Scientist: The target is an Escherichia coli protein of the lysozyme inhibitor LprI family, or possibly one domain of it: MQYKAEKLSAIVDKERALYLKKAKDRMRELYKDPEYQRMHEISEKEVIKKIDISDNAFKKYRKNQCDAAYNYWDGHYKIFKYHECYIRITQNRTHEIWNDFLTYPDSTPPILPEPQFRPMPD

The starting binder is a nanobody: EVQLVESGGGLVQPGGSLRLSCAASGYTSSIFAMGWYRQAPGKGREFVAAINSGGSTNYADSVKGRFTISRDNSKNTVYLQMNSLRAEDTAVYYCAAKLLTRLFSAYWGQGTQVTVSS

Predicted starting complex, target first:
């Protein structure tokens, strides 16, 4: 149980990192268009910096929220609730990254597939 | 520049089938997705189907289960297999190509007429 939950936590975090990298790559691609640059007040470097700051803040948020969830529970629930929190919050974050950066405003299929939510292992 | 050439349109009876093709040429390495739109007389252009470089697809509700979009191995040609055709499918069908560098604009073909009539 704990081993499977630790593996799933690592898997969902790797997925978040992949989607984040693709989001940054996508922004770099958009800024190759001179019209896109003209329409936007901040530079490519500033957008990338804001994405990185946001990801660092998310990781701090996740650590603190899930450490608190661990300490709220007792006994064998502690580890399960830590990973439930971690897996849930991380997958929600990946979906936010996808929705904000990896879609098109029209019916064009997205840059990456919509992230699917994986349940806690038994 | 990207150029798109459609083919495969024609006259077909209700319930029949057609297969549309769209060949892309020119600066094709930046194409992320290709797809089909259609425009019936007196109406606006509407989405039909699209496929991206990873193979993900999207379909308009009105064509789900009847139309299938696919692409060749080179990624330069897409096909629209249209089965169970109905009179309301009558339209000019336009191929579109969407670039990774563009959010809103696309390249368009000149269109091919599909007519479903007895």
């Amino acid at each position: 149980m704990q081993y499977k939950a630790e593996k799933l936590s690592a898997i969902v975090d790797k997925e978040r990192a992949l989607y984040l990298k693709k989001a940054k790559d996508r922004m770099r691609e958009l800024y190759k268009d001179p019209e896109y640059q003209r329409m936007h007040e901040i530079s490519e470097k500033e957008v990338i910096k804001k994405i990185d700051i946001s990801d660092n803040a998310f990781k701090k948020y996740r650590k603190n929220q899930c450490d608190a969830a661990y300490n709220y529970w007792d006994g064998h629930y502690k580890i399960f609730k830590y990973h439930e929190c971690y897996i849930r919050i991380t997958q929600n974050r990946t979906h936010e990254i996808w929705n904000d950066f990896l879609t098109y405003p029209d019916s064009t299929p997205p840059i990456l597939p919509e992230p699917q939510f994986r349940p806690m292992p038994d | 520049e990207v150029q798109l050439v459609e083919s495969g349109g024609g006259l077909v009876q209700p319930g029949g089938s057609l297969r549309l093709s769209c060949a892309a040429s020119g600066y094709t390495s930046s194409i992320f997705a290709m797809g089909w739109y259609r425009q019936a007389p007196g109406k606006g252009r509407e989405f039909v189907a699209a496929i991206n470089s990873g193979g993900s697809t999207n379909y308009a509700d009105s064509v789900k289960g009847r139309f299938t979009i696919s692409r060749d191995n080179s990624k330069n040609t897409v096909y629209l297999q249209m089965n169970s055709l109905r009179a309301e499918d009558t339209a000019v069908y336009y191929c579109a190509a969407k670039l990774l560098t563009r959010l809103f604009s696309a390249y368009w073909g000149q269109g091919t007429q599909v007519t479903v009539s007895s």

Numbering runs sequentially along each chain, with no antibody scheme. Where do the two meet?

Colleague: Every structure and binding outcome here is a computed prediction, not a measurement. The site spans a proline-rich target loop, from Tyr104 to Pro113, and a mostly helical stretch bearing Arg26, Leu30 and Asp33. Binder Phe32 in CDR1, framework Phe47, and Ala50, Asn52 and Asn58 in CDR2 meet the loop. CDR3 reaches both parts, with salt bridges from Lys98 to target Asp106 and from Arg102 to target Asp33.

Scientist: Call the best design so far the reference. Is editing binder asparagine 58 to tyrosine, arginine 102 to histidine and leucine 103 to phenylalanine an improvement or a regression?

Colleague: A large predicted regression, with no reliable placement on the target. The original residues respectively hydrogen-bond to target Ser107's backbone, pair with Asp33, and rest against Leu30 and Pro105. Any of these could matter.

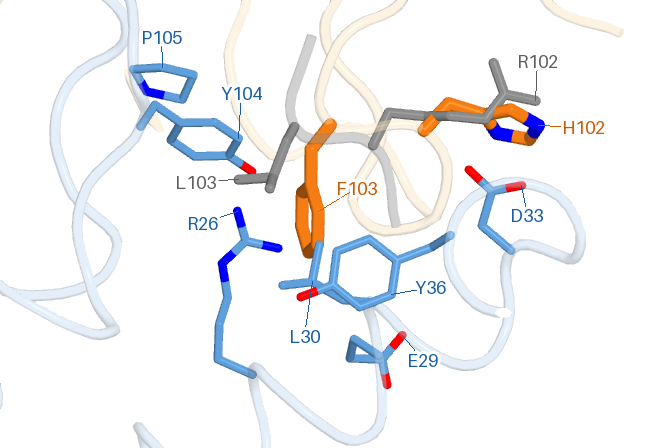
Leucine 103 to phenylalanine and arginine 102 to histidine, overlaid on the reference pose, with old side chains gray, new ones orange, and target residues, including Leu30, Asp33 and Pro105, blue. These views use one predicted model apiece and draw its polar contacts as dashes; only those that persist from model to model count as bonds in the text.

Scientist: Does alanine 33 to histidine, with leucine 103 to isoleucine, outperform the reference?

Colleague: No, it is predicted to underperform badly, and its position is uncertain. Binder Ala33 only grazes target Thr108. Histidine might crowd that spot, or isoleucine's earlier branching might fit target Leu30 and Pro105 poorly.

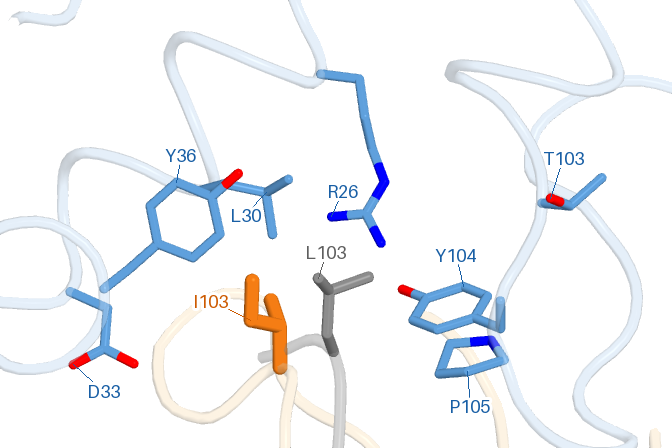
Leucine 103 to isoleucine, overlaid on the reference pose near target Leu30 and Pro105.

Scientist: True or false: isoleucine 51 to valine, serine 56 to isoleucine and threonine 57 to tyrosine would cost some binding.

Colleague: False; it gains predicted binding and becomes the reference. Ser56 hardly reaches target Pro109, whereas Ile56 lies against Pro109, Pro110, Leu112 and Pro113. Covering that nonpolar patch plausibly helps, though the edits come together. Binder positions 51 and 57 stay peripheral, and Leu103 adds contact with target Tyr104.

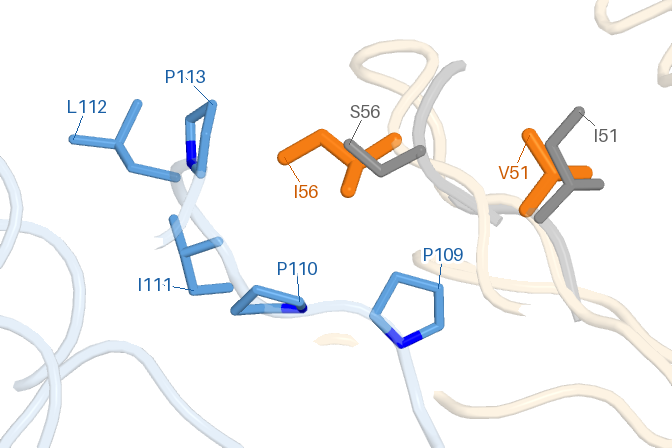
Serine 56 to isoleucine and isoleucine 51 to valine, with target Pro109 through Pro113.

Scientist: Is lysine 98 to leucine an improvement or a regression?

Colleague: A large predicted regression, with no dependable binding arrangement. Lys98 lays its carbon chain along target Tyr104 and Thr108 and pairs its charged tip with Asp106. Leucine offers nonpolar surface but cannot form that salt bridge.

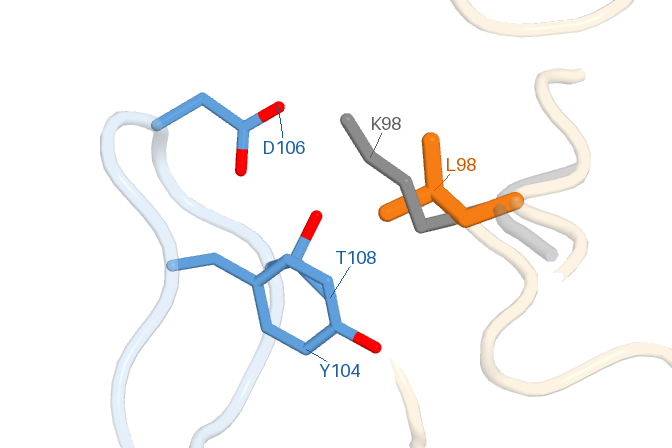
Lysine 98 to leucine, overlaid on the reference pose near target Tyr104, Asp106 and Thr108.

Scientist: Does lysine 98 to serine outperform the reference?

Colleague: No, it falls far behind in the prediction and cannot be placed reliably. Serine is polar but short and uncharged, so polarity alone seems insufficient opposite target Asp106.

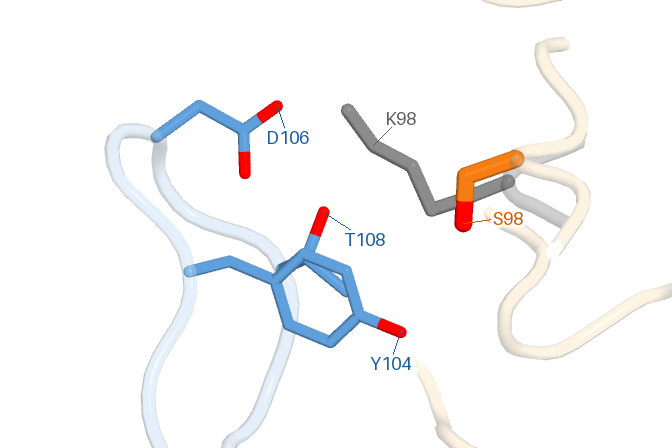
Lysine 98 to serine, overlaid on the reference pose near target Tyr104, Asp106 and Thr108.

Scientist: True or false: alanine 50 to tryptophan, isoleucine 56 to phenylalanine and lysine 98 to tyrosine would cost some binding.

Colleague: True, much predicted binding is lost, and no clear arrangement emerges. The charge facing target Asp106 disappears, while large rings replace two side chains already touching target Pro109. Charge loss and crowding are both plausible causes.

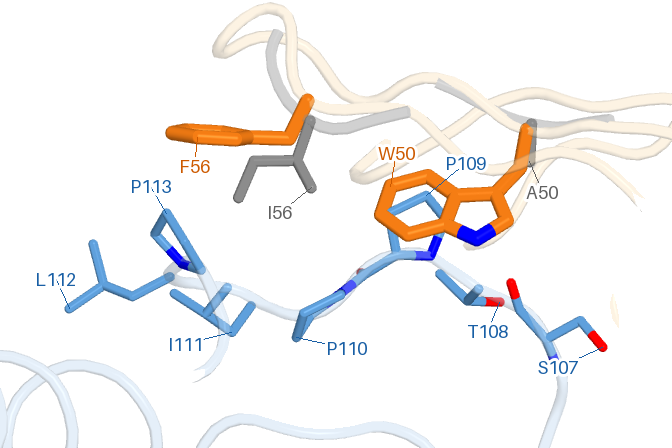
Isoleucine 56 to phenylalanine and alanine 50 to tryptophan, overlaid on the reference pose along target Ser107 through Pro113.

Scientist: Is threonine 101 to asparagine, with arginine 102 to serine, an improvement or a regression?

Colleague: A predicted improvement, and both edits carry forward. Position 101 still only skims the target's helical stretch. Ser102 gives up the salt bridge to target Asp33, while binder Leu100 gains a backbone hydrogen bond to target Tyr104. CDR3 may settle differently, but the contacts do not fully explain the gain.

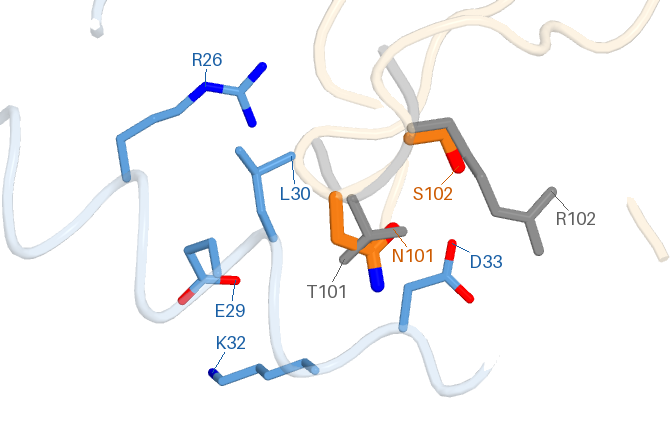
Threonine 101 to asparagine and arginine 102 to serine, near target Arg26, Glu29 and Asp33.

Scientist: Does isoleucine 56 to tryptophan, with asparagine 101 to tyrosine, outperform the reference?

Colleague: No, it is computed to do far worse, without a trustworthy placement. Tryptophan may be too bulky for the target's proline patch that Ile56 covers, or tyrosine may not fit where Asn101 brushes the helix.

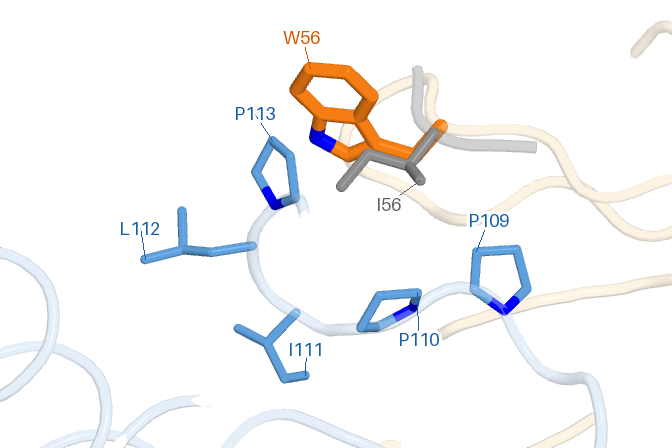
Isoleucine 56 to tryptophan, with target Pro109 through Pro113.

Scientist: True or false: alanine 50 to glutamate, asparagine 52 to histidine and leucine 100 to phenylalanine would cost some binding.

Colleague: True, predicted binding drops sharply, leaving the complex uncertain. Glutamate puts a charge where Ala50 meets nonpolar target Pro109, and histidine may disrupt Asn52's hydrogen bond to target Pro110's backbone. Phenylalanine could also disturb Leu100's contacts with target Arg26, Glu29 and Tyr104.

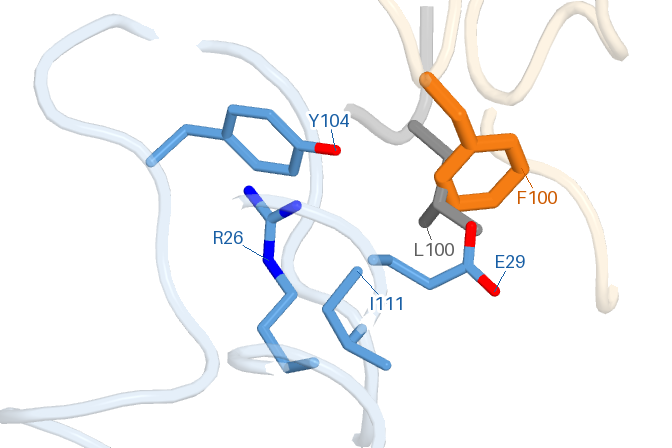
Leucine 100 to phenylalanine, overlaid on the reference pose near target Arg26, Glu29 and Tyr104.

Scientist: Is valine 51 to aspartate, with phenylalanine 104 to tyrosine, an improvement or a regression?

Colleague: A large predicted regression, with no convincing fit. Binder Phe104 rests on target Pro105, which tyrosine's ring could also do. Val51 scarcely meets the target, but this position usually faces a nanobody's core, where a charge might unsettle CDR2.

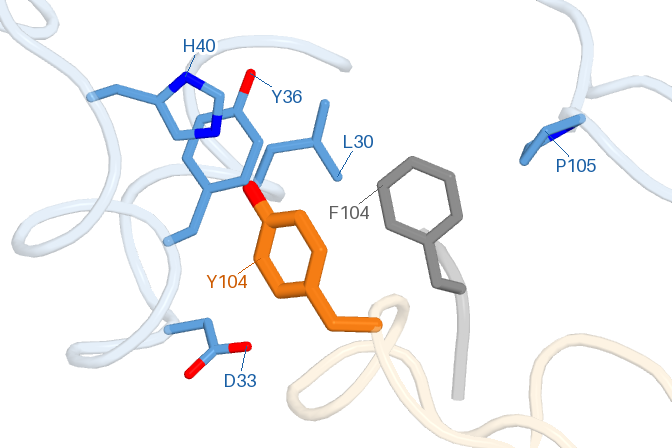
Phenylalanine 104 to tyrosine, overlaid on the reference pose near target Tyr36, His40 and Pro105.

Scientist: Does isoleucine 56 to asparagine outperform the reference?

Colleague: No, it is predicted to underperform. Asn56 only brushes the target prolines that isoleucine covers and loses Leu112, and new CDR3 contacts do not compensate. This single edit suggests that the patch prefers a nonpolar partner.

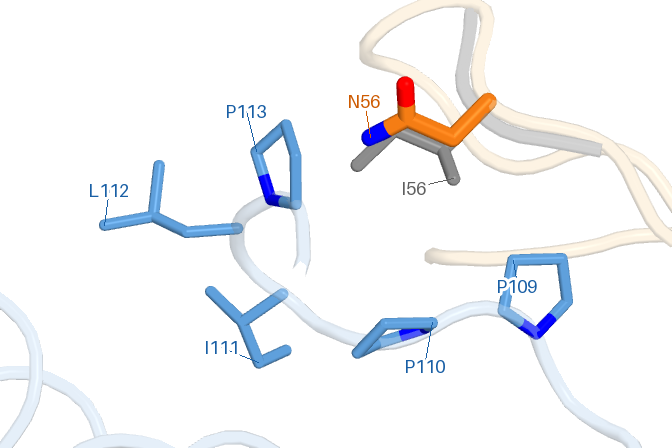
Isoleucine 56 to asparagine, beside target Pro109 through Pro113.

Scientist: True or false: alanine 50 to serine and tyrosine 57 to serine would cost some binding.

Colleague: True, the predicted loss is large and the placement doubtful. A hydroxyl at 50 may suit target Pro109 less than alanine's methyl does. Tyr57 hardly touches that proline, so contacts say little about its part.

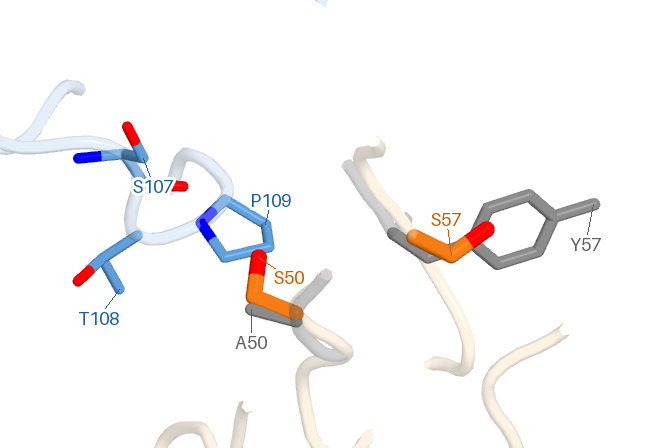
Alanine 50 to serine and tyrosine 57 to serine, overlaid on the reference pose near target Ser107 through Pro109.

Scientist: Is isoleucine 56 to leucine, with lysine 98 to glutamate and leucine 103 to isoleucine, an improvement or a regression?

Colleague: A severe predicted regression, without a reliable arrangement. Glutamate would face target Asp106 with a like charge, making repulsion a likely cause. Altered packing on the target prolines at binder positions 56 and 103 may contribute.

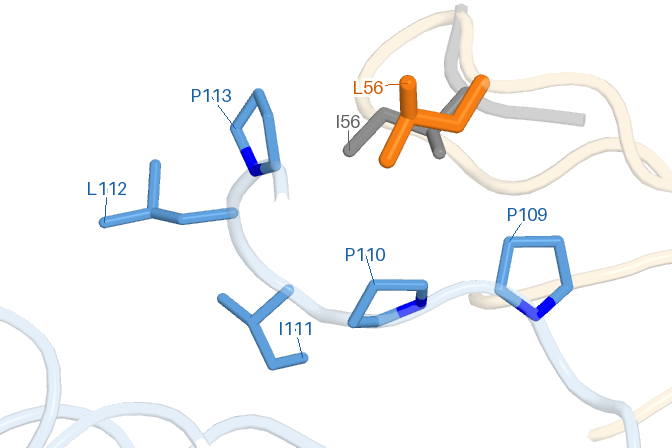
Isoleucine 56 to leucine, overlaid on the reference pose beside target Pro109 through Pro113.

Scientist: Does phenylalanine 32 to leucine outperform the reference?

Colleague: No, its modelled binding is weaker. Leu32 keeps target Tyr104 and Ile111 but loses Thr108, suggesting that the broad ring spans this surface better. Binder Leu100 also loses its backbone hydrogen bond to target Tyr104, although Lys98 gains a hydrogen bond to target Thr108.

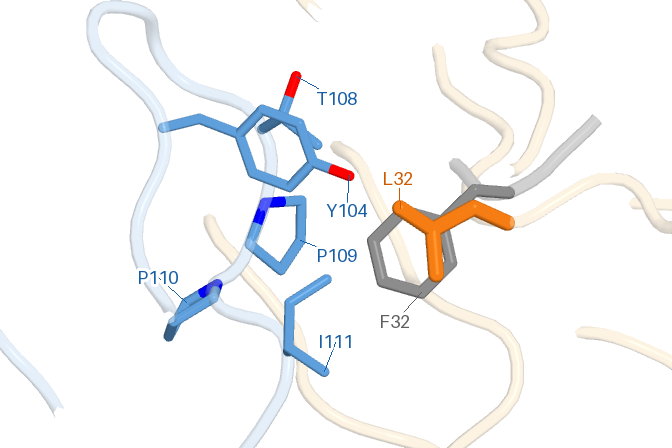
Phenylalanine 32 to leucine, near target Tyr104, Thr108 and Ile111.

Scientist: True or false: isoleucine 56 to leucine, leucine 100 to methionine and phenylalanine 104 to tyrosine would cost some binding.

Colleague: False; predicted binding improves, and this becomes the reference. Leu56 keeps target Pro110, Leu112 and Pro113 but releases Pro109. Met100 keeps target Arg26 and Glu29 but loses the backbone bond to Tyr104. The binder's own Tyr104 stays on target Pro105.

Elsewhere, Lys98 adds a hydrogen bond to target Thr108, and Asn101 settles against target Glu29 and Asp33. No single edit earns the credit, but Leu56 and binder Tyr104 are tolerated here, which points suspicion at their companions in the earlier variants.

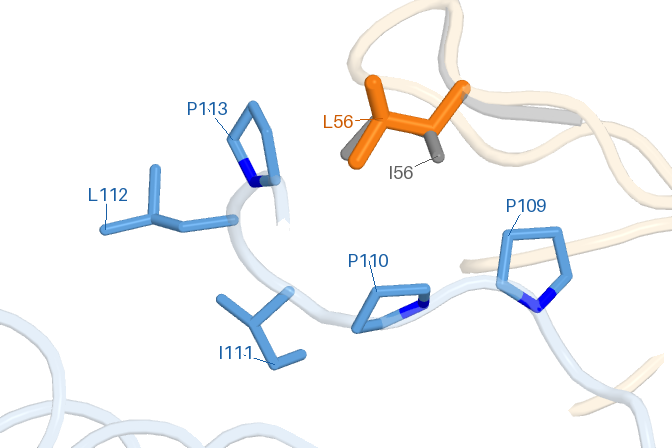
Isoleucine 56 to leucine, beside target Pro109 through Pro113.

Scientist: Is serine 102 to lysine an improvement or a regression?

Colleague: A predicted improvement, and the edit is kept. Serine makes only glancing contacts, while lysine lies against target Asp33 and forms salt bridges with both Asp33 and Glu35. The starting arginine bridges only to Asp33 and proves dispensable, so reaching both acids may matter more than charge alone.

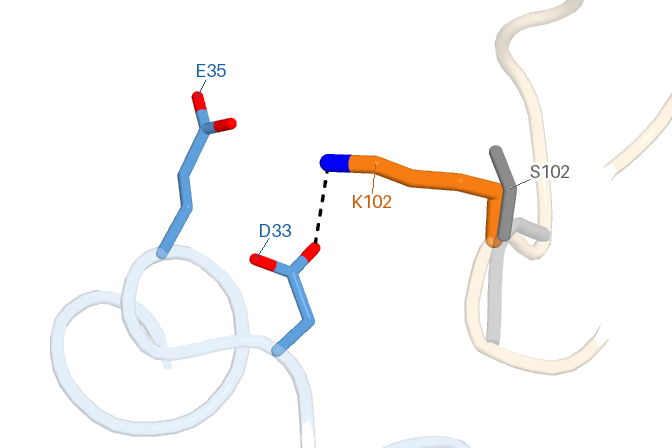
Serine 102 to lysine, with target Asp33 and Glu35.

Scientist: Does tyrosine 57 to tryptophan, with lysine 98 to glutamine, outperform the reference?

Colleague: No, it is predicted to underperform by far, with its placement unresolved. Glutamine can hydrogen-bond but cannot replace the salt bridge to target Asp106. That fits the other edits at 98, though tryptophan at peripheral position 57 could also hurt.

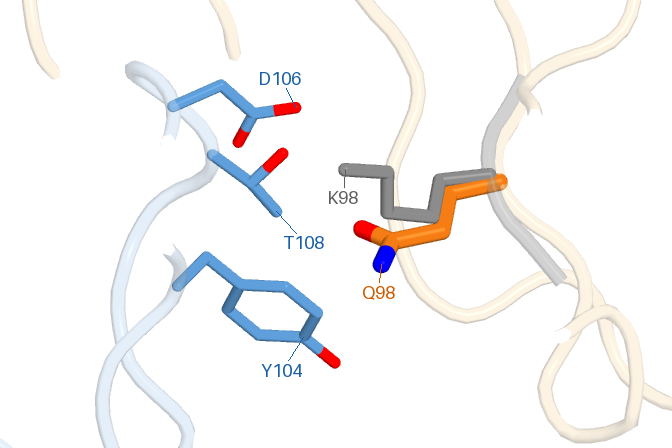
Lysine 98 to glutamine, overlaid on the reference pose near target Tyr104, Asp106 and Thr108.

Scientist: True or false: phenylalanine 32 to isoleucine, leucine 56 to isoleucine and methionine 100 to asparagine would cost some binding.

Colleague: True, some predicted binding is lost. Ile32 keeps target Ile111 but loses Tyr104 and Thr108, and binder Asn52 loses a hydrogen bond to target Pro109's backbone. Ile56 regains that proline and Asn100 hydrogen-bonds to target Arg26 and Glu29, apparently without compensating. The missing ring is a plausible cause, given the result with leucine at 32.

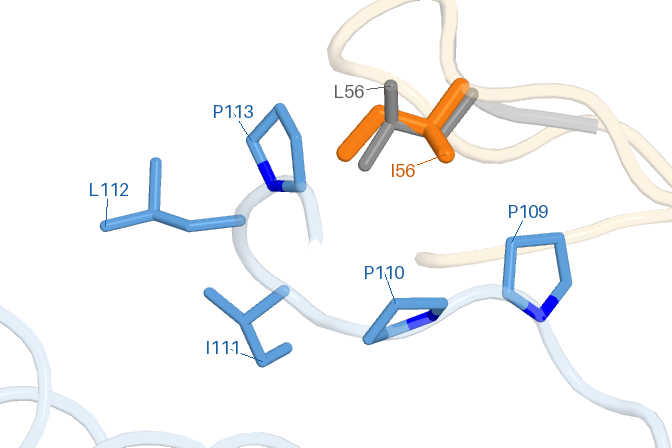
Leucine 56 to isoleucine, beside target Pro109 through Pro113.

Scientist: Which design is best overall?

Colleague: The one carrying Val51, Leu56, Tyr57, Met100, Asn101, Lys102 and Tyr104. It is predicted to bind far better than the start, with moderate confidence in its interface: EVQLVESGGGLVQPGGSLRLSCAASGYTSSIFAMGWYRQAPGKGREFVAAVNSGGLYNYADSVKGRFTISRDNSKNTVYLQMNSLRAEDTAVYYCAAKLMNKLYSAYWGQGTQVTVSS

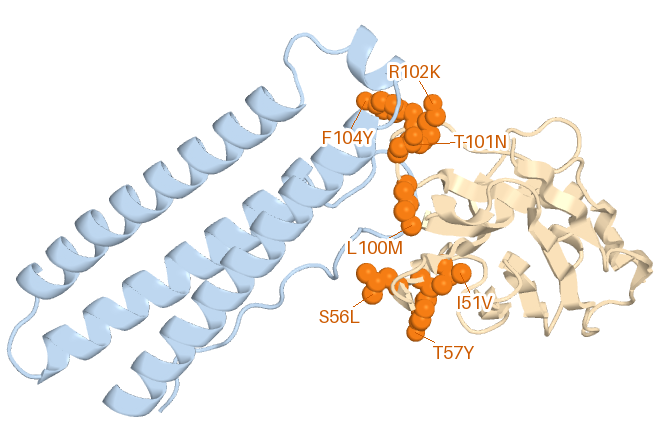
The whole final complex, with the target pale blue, the binder pale orange and side chains that differ from the start as orange spheres.

Scientist: What does this target want from a binder?

Colleague: The predictions favor lysine at 98 opposite target Asp106, and phenylalanine at 32 across target Tyr104, Thr108 and Ile111. They favor a medium-sized nonpolar residue at 56, leucine or isoleucine, on target Pro110, Leu112 and Pro113, and lysine at 102 reaching target Asp33 and Glu35. Single edits support all four positions.

More tentatively, they favor keeping small Ala50 against target Pro109, Asn52 and Asn58 bonded to the loop's backbone, and Leu103 and an aromatic residue at 104 on target Pro105.

They disfavor replacing Lys98, removing the ring at 32 or making 56 polar. Large rings at 50 or 56 and acids at 50 or 51 also look risky, though these appear only alongside other edits.